Designing a minibinder against NDUFA5

A tryptophan near the end of a helix marks this site on NADH dehydrogenase [ubiquinone] 1 alpha subcomplex subunit 5 (NDUFA5), an accessory subunit of mitochondrial complex I. Every structure and outcome here is computed, and none has been measured.

The target: MAGLLKKTTGLVGLAVCETPHERLKILYTKILDVLGHIPKNAAYRKYTEQITNEKLSMVKAEPDVKKLEERLQGGQIEEVILQAENELSLARKMIQWKPWEPLVEEPPASQWKWPI

The starting binder, of 64 residues: MDEETAIAIAKSVQQLKKEIVELIEILADDEDNDDDEETSSRLKWRLKVLLHLLERLLEEMISS

Predicted complex (target, then binder):
Amino acid sequence: MAGLLKKTTGLVGLAVCETPHERLKILYTKILDVLGHIPKNAAYRKYTEQITNEKLSMVKAEPDVKKLEERLQGGQIEEVILQAENELSLARKMIQWKPWEPLVEEPPASQWKWPI
Amino acid sequence: MDEETAIAIAKSVQQLKKEIVELIEILADDEDNDDDEETSSRLKWRLKVLLHLLERLLEEMISS
Repeated sequence: MAGLLKKTTGLVGLAVCETPHERLKILYTKILDVLGHIPKNAAYRKYTEQITNEKLSMVKAEPDVKKLEERLQGGQIEEVILQAENELSLARKMIQWKPWEPLVEEPPASQWKWPI
Repeated sequence: MDEETAIAIAKSVQQLKKEIVELIEILADDEDNDDDEETSSRLKWRLKVLLHLLERLLEEMISS
């Protein structure tokens, strides 16, 4: 298959993915599921849900990995996969910390010196 | 909002997301490595602050 011509991404710590469409479908679907637990009026949900739906549609519509990379504009497909993995982690933290609600706790005194 | 300001906000959002992801990774390592509780609490508070900043920046970007 023409999409398996490379043995490395050329990027430190970033291995070649042999099944990028399946991986991205899983990741974007998980991101959308997590976003469904965030209130619709949260800016993060509005912004990220739109973009993730668009990317998922592109993955489903474009079978050629090289053309998919061009359409997603995220670099090599393995970089796009990493970006999706990072977004999933971020979305899960957004649910945990709920930053759309007011920040009501005082910081620990030592936190004001970090990262100074 | 003019286009230059919108571009600047979008770049700030991307940079902030990178910093948040790095902090998430550090916190995952701290939990696995049994780091002291004071350091973990400081990092978790920093994470909370950055997530709130991200939500505020995205509000600005969407409302412009």

That tryptophan is the target's Trp97, followed by a proline-rich loop. The binder's second helix runs past both and on to the target's Ala43, Tyr44 and Tyr47, while its first helix meets Asn86 through Lys93. Each trial alters the parent, the best design so far.

What does Val21Phe/Glu38Met/Arg46Glu/Leu47Ile do to the starting binder? Predicted affinity is far lower. Phe21, in the first helix, adds the target's Leu90, and Ile47, in the second, trades the target's Lys93 for Trp97, while positions 38 and 46 hold no steady contact. The binder's Lys48, Leu51 and Leu54 each lose a partner, suggesting disturbed packing.

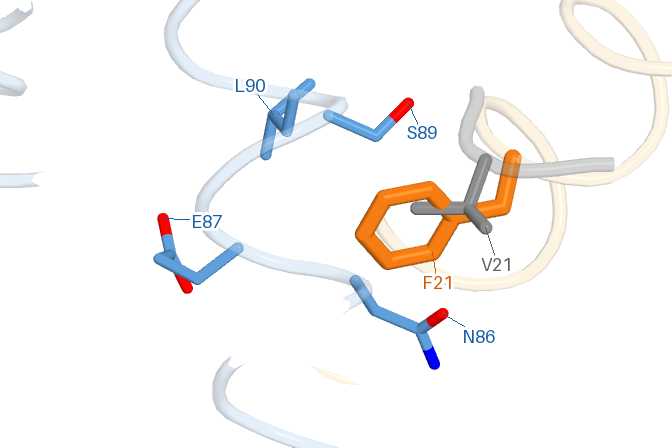
Val21Phe near the target's Asn86 and Leu90, with the old side chain gray, the new one orange and target residues blue. In every panel, a dashed line is a polar contact in that particular model; the description keeps to bonds found in a majority of the models.

How does Arg42Leu/Leu43Val/Lys44Glu/Arg46Tyr, all in the second helix, fare? It is computed to be unfavorable. Position 42 moves from the target's Trp114 to Pro108, position 44 still touches the target's Trp97, and the others make no lasting contact. Losing positive charge near an acidic target loop may matter, but the contacts explain little.

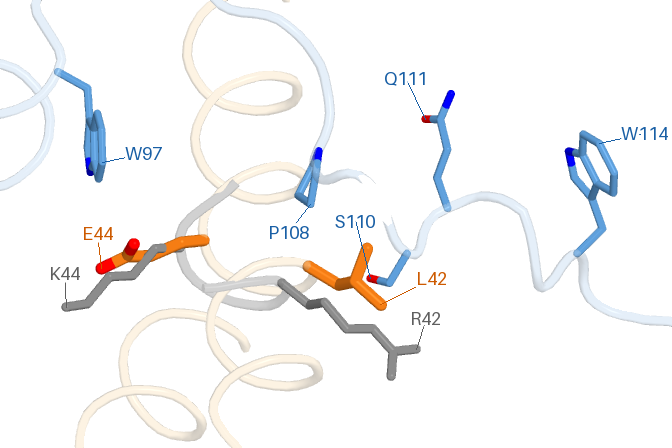
Arg42Leu and Lys44Glu with the target's Trp97, Pro108 and Trp114.

And shortening two second-helix acids, Glu55Asp/Glu59Asp? This is predicted to destabilize the complex greatly. The binder's Glu55 hydrogen-bonds to the backbone of the target's Ala43 and Tyr44 and packs against Ala42, Ala43, Pro99 and Trp100. Asp55 keeps only Trp100, probably because it is a carbon too short, and Asp59 all but leaves the target's Ala43.

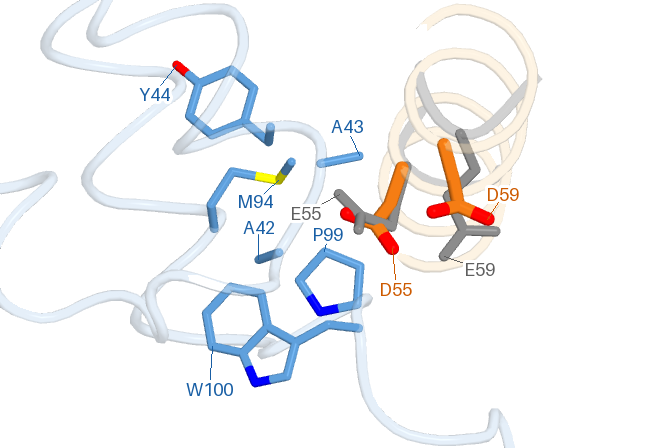
Glu55Asp and Glu59Asp with the target's Ala43, Tyr44 and Trp100.

What comes of Ser41Leu/Leu51Ile/Leu58Pro/Glu59Asp? It is computed to be strongly unfavorable, and no reliable binding mode emerges. In the parent, Leu51 lies against the target's Lys93, Met94, Trp97 and Pro99, and Leu58 against Ala43, Tyr44 and Tyr47. Proline lacks the amide hydrogen a helix needs, making it a suspect, though not an isolated one.

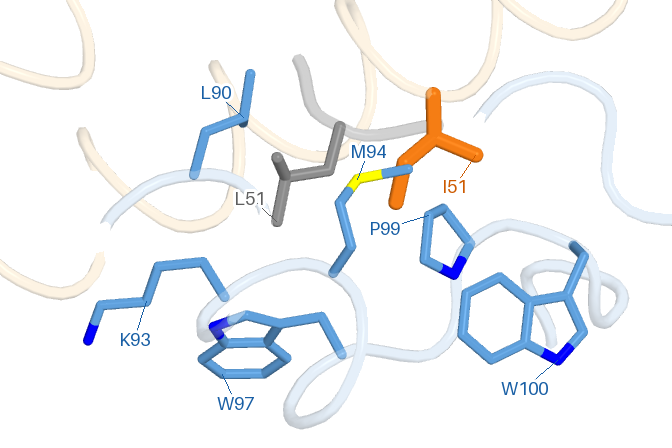
Leu51Ile, laid onto the parent's pose, with the target's Met94, Trp97 and Pro99.

Now Trp45Arg/His52Ala, facing the target's loop: which way does it go? Predicted affinity is lower. The binder's Trp45 spreads over the target's Leu103, Glu105 through Pro108, and Gln111, whereas arginine finds no steady hold. Ala52 gives up histidine's hydrogen bond to the backbone of the target's Pro99. Either loss could be responsible.

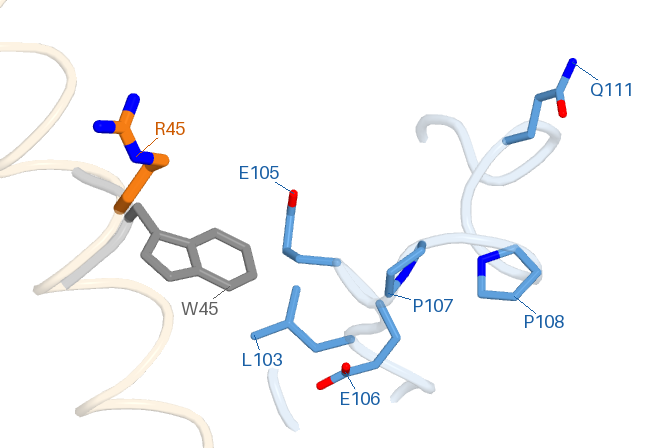
Trp45Arg with the target's Leu103, Pro107 and Pro108.

What about Leu47Gln/Leu58Trp? The pair is predicted to destabilize the complex severely, leaving its arrangement uncertain. Polar glutamine replaces a leucine that rested on the target's Lys93, and tryptophan may be too bulky beside the target's Tyr44 and Tyr47.

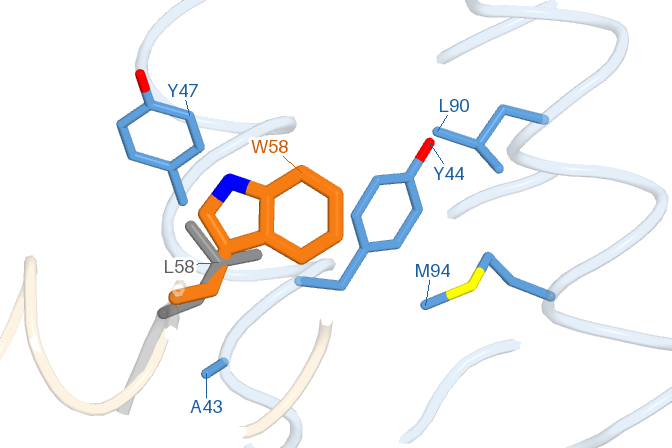
Leu58Trp with the target's Ala43, Tyr44 and Tyr47.

Where does Val21Met/Glu55Pro lead? Predicted affinity falls sharply, and the binder cannot be placed with confidence. Methionine lengthens a side chain that touched the target's Asn86. Proline seems the likelier cause, since it cannot make Glu55's hydrogen bonds and may kink the binder's helix.

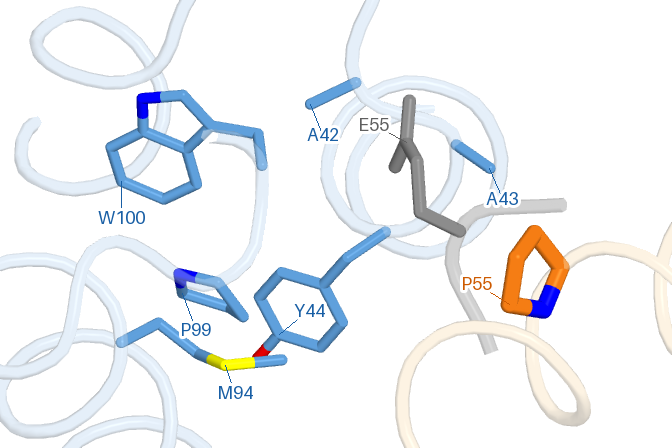
Glu55Pro with the target's Ala43, Tyr44 and Pro99.

How does Ile24Phe/Glu55Asp compare with the parent? It is computed to be unfavorable. Phe24, in the first helix, adds the target's Trp97 to Lys93, but the binder's Leu51 and Leu54 lose packing. Asp55 touches the target's Pro99 and Trp100 and again misses the backbone hydrogen bonds, reinforcing the argument about reach.

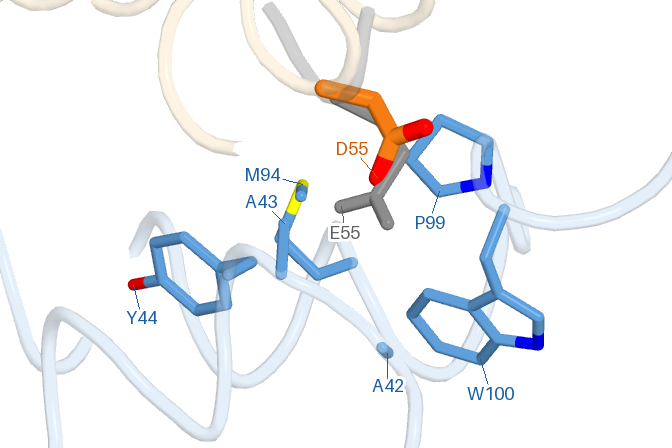
Glu55Asp with the target's Ala43, Tyr44, Pro99 and Trp100.

What follows from Arg42Ala/Arg46Met/Leu47Asp/Ile62Met? Predicted affinity is much lower. Ala42 loses the target's Trp114, Met46 stays out of contact, and Asp47 sets a charge against the target's Trp97, plausibly a poor match. Met62, near the second helix's end, gains the target's Tyr47 and the first helix makes new contacts, without rescuing the set.

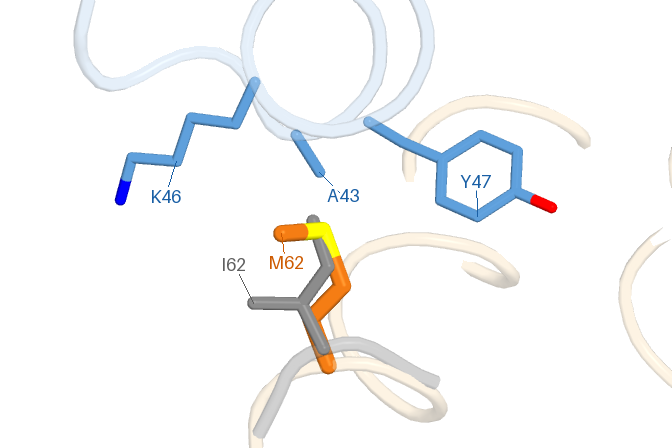
Ile62Met with the target's Ala43, Lys46 and Tyr47.

And Lys17Tyr/Arg42His/Glu55Tyr/Leu58Ile? This is predicted to destabilize the complex substantially. In the first helix, Tyr17 reduces a salt bridge with the target's Glu87 to a hydrogen bond. Tyr55 packs widely but loses glutamate's backbone hydrogen bonds, His42 leaves the target's Trp114, and Ile58 misses the target's Tyr47. The lost polar interactions may outweigh the new packing.

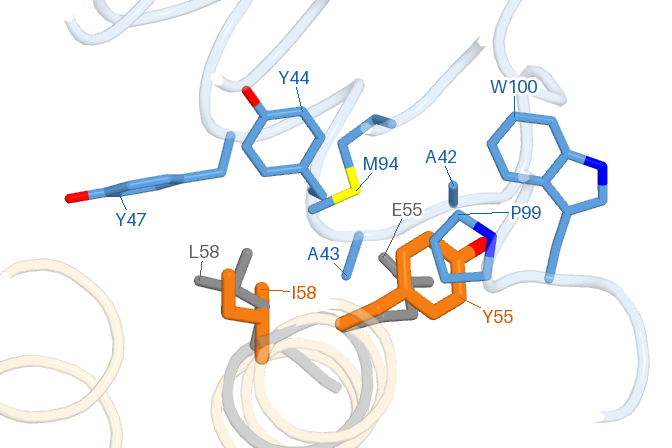
Glu55Tyr and Leu58Ile with the target's Tyr44, Tyr47 and Trp100.

What is the effect of Leu47Ile/Leu51Ala, a helical turn apart? Predicted affinity drops. Ile47 again swaps the target's Lys93 for Trp97, Ala51 keeps Trp97 and Pro99 but releases Lys93 and Met94, and the binder's Leu54 leaves the target's Leu90. Together they appear to thin the packing on that target helix.

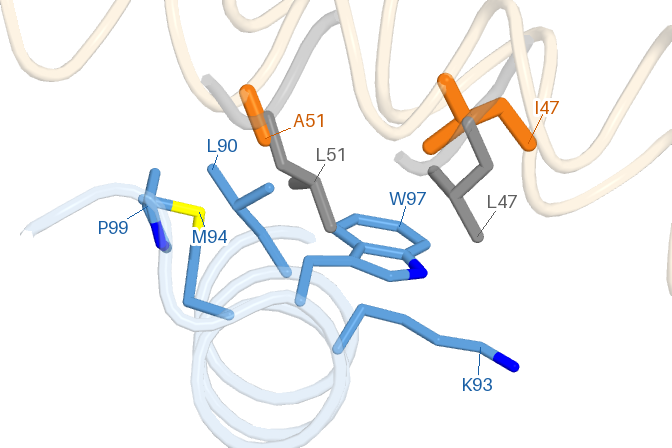
Leu51Ala and Leu47Ile with the target's Lys93, Met94 and Trp97.

What happens with Val21Ile/Leu58Ile, one substitution in each helix? It is predicted to stabilize the complex, and becomes the parent. Ile21 still meets the target's Asn86, Ile58 keeps Ala43, Tyr44 and Tyr47, and the binder's Ile62 now reaches that Tyr47 too. A snugger fit is plausible, though neither substitution is isolated. Leu58Ile's earlier poor showing may therefore reflect its companions.

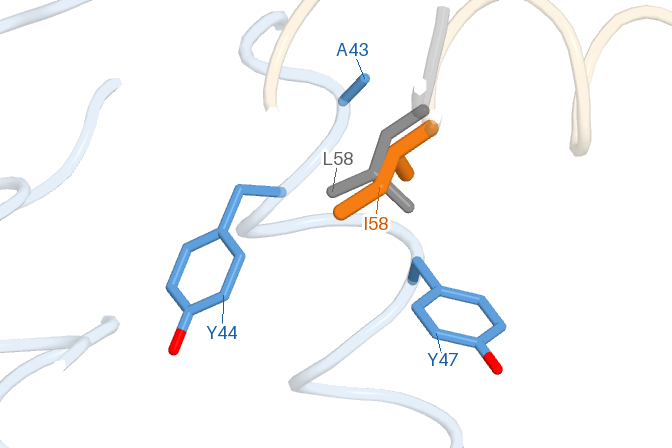
Leu58Ile with the target's Ala43, Tyr44 and Tyr47.

From this parent, how does Ile24Met/Ser41Glu/Leu51Ala/His52Arg do? It is computed to be favorable, and all four substitutions carry forward. Long, flexible Met24 extends from the target's Lys93 to Ser89, Leu90 and Trp97, and the binder's Ile20 joins it on Trp97. Arg52 trades the hydrogen bond to the target's Pro99 for bonds to the backbone of Trp97, Lys98 and Glu101, whose carbonyls suit a guanidinium group. Glu41 only grazes the target's Pro108. Ala51 sheds the same contacts as before, so perhaps its new companions compensate.

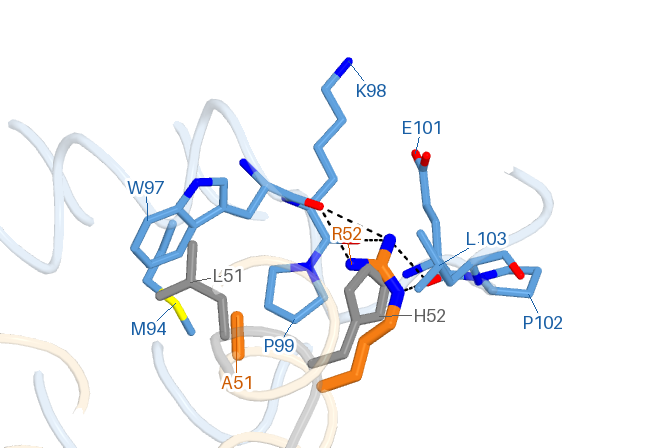
His52Arg and Leu51Ala with the target's Trp97, Lys98, Pro99 and Glu101.

What does Ile21Gln/Ile62Trp bring? Predicted affinity is far lower. Gln21 gains a hydrogen bond to the backbone of the target's Asn86, and Trp62 trades the target's Ala43 for Gln50. The contacts hardly explain so large a fall, though a new hydrogen bond need not repay the cost of taking a polar group from water.

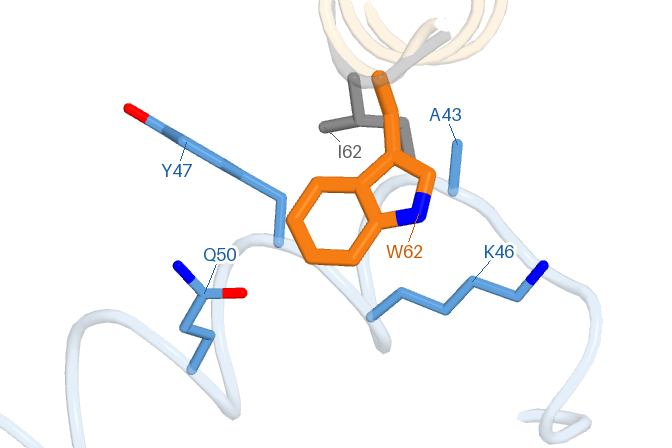
Ile62Trp with the target's Ala43, Tyr47 and Gln50.

And Lys17Glu/Ile62Phe? The pair is predicted to destabilize the complex. Glu17 puts a negative charge beside the target's Glu87, probably turning attraction into repulsion. Phe62, like tryptophan, keeps the target's Lys46 and Tyr47 but loses Ala43.

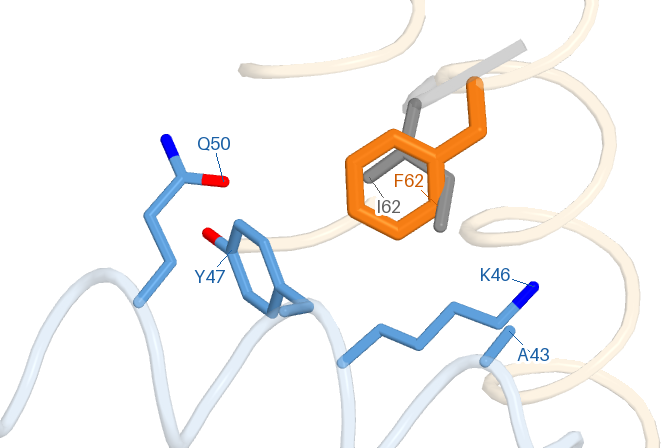
Ile62Phe with the target's Ala43, Lys46 and Tyr47.

How does Lys17Tyr/Arg42Asn/Glu59Asn/Ile62Lys turn out? It is computed to be highly unfavorable, with no dependable placement of the binder. Positions 42 and 59 had only glancing contacts, so suspicion falls on removing the salt bridge to the target's Glu87 and putting lysine where isoleucine met the target's Lys46.

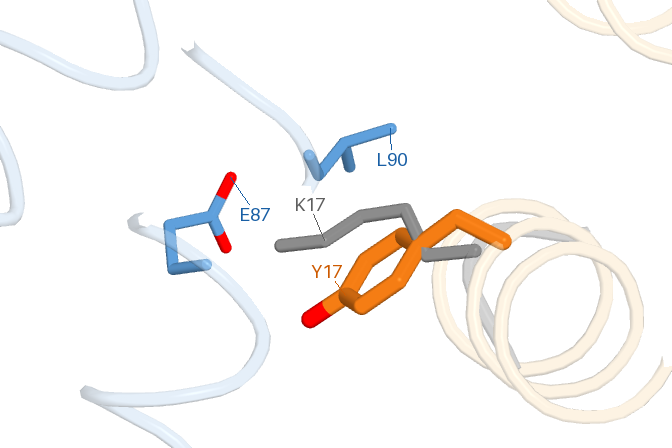
Lys17Tyr, laid onto the parent's pose, with the target's Glu87 and Leu90.

What of Val49Ala/Leu54Arg, in the second helix? Predicted affinity is much lower, and the binding mode is unresolved. The parent's Val49 merely brushes the target's Leu103, as Leu54 does Leu90 and Met94. Arginine may fit badly in those nonpolar surroundings or upset the binder's fold, but such light contacts settle nothing.

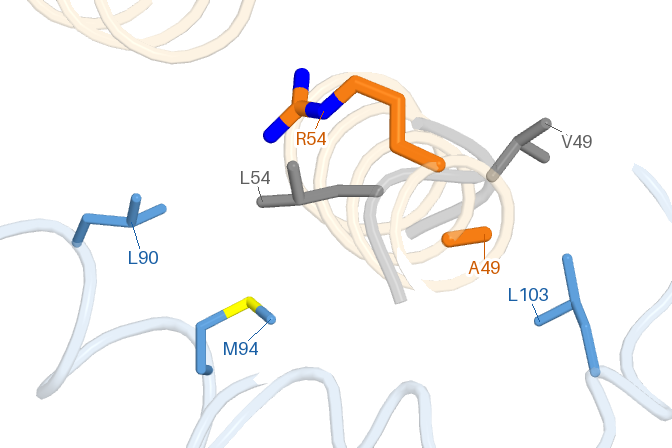
Leu54Arg and Val49Ala, laid onto the parent's pose, with the target's Leu90, Met94 and Leu103.

The best design overall combines Val21Ile/Leu58Ile with Ile24Met/Ser41Glu/Leu51Ala/His52Arg. Its interface is confidently modelled, and its predicted affinity is higher than the starting binder's.

Its sequence: MDEETAIAIAKSVQQLKKEIIELMEILADDEDNDDDEETSERLKWRLKVLARLLERLIEEMISS

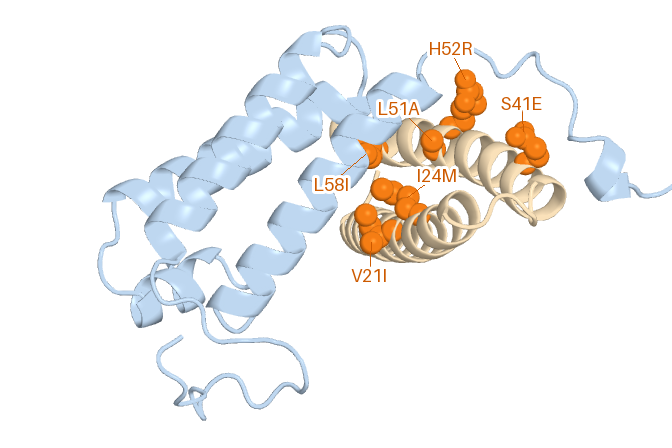
The whole final complex, target pale blue and binder pale orange, with side chains that differ from the start as orange spheres.

What, then, does this target want? Since substitutions always came in groups, each preference is an inference. The predictions favor a binder whose Ile20, Met24, Leu47, Lys48 and Ala51 surround the target's Trp97. Along the target's loop, they favor a broad ring at binder position 45 for Pro107 and Pro108, arginine at 52 for the backbone, and lysine at 48 for Glu105. Glutamate at 55 has the length to reach the backbone of the target's Ala43 and Tyr44, and lysine at 17 pairs with the target's Glu87. Isoleucines at 58 and 62, with Met61, cover the target's Tyr47, while isoleucine at 21 meets Asn86.

In the binder, the predictions argue against proline within the second helix, shortening or replacing Glu55, removing Trp45 or the positive charge at 17, polar side chains at 47 and 54, and large rings at 58 and 62.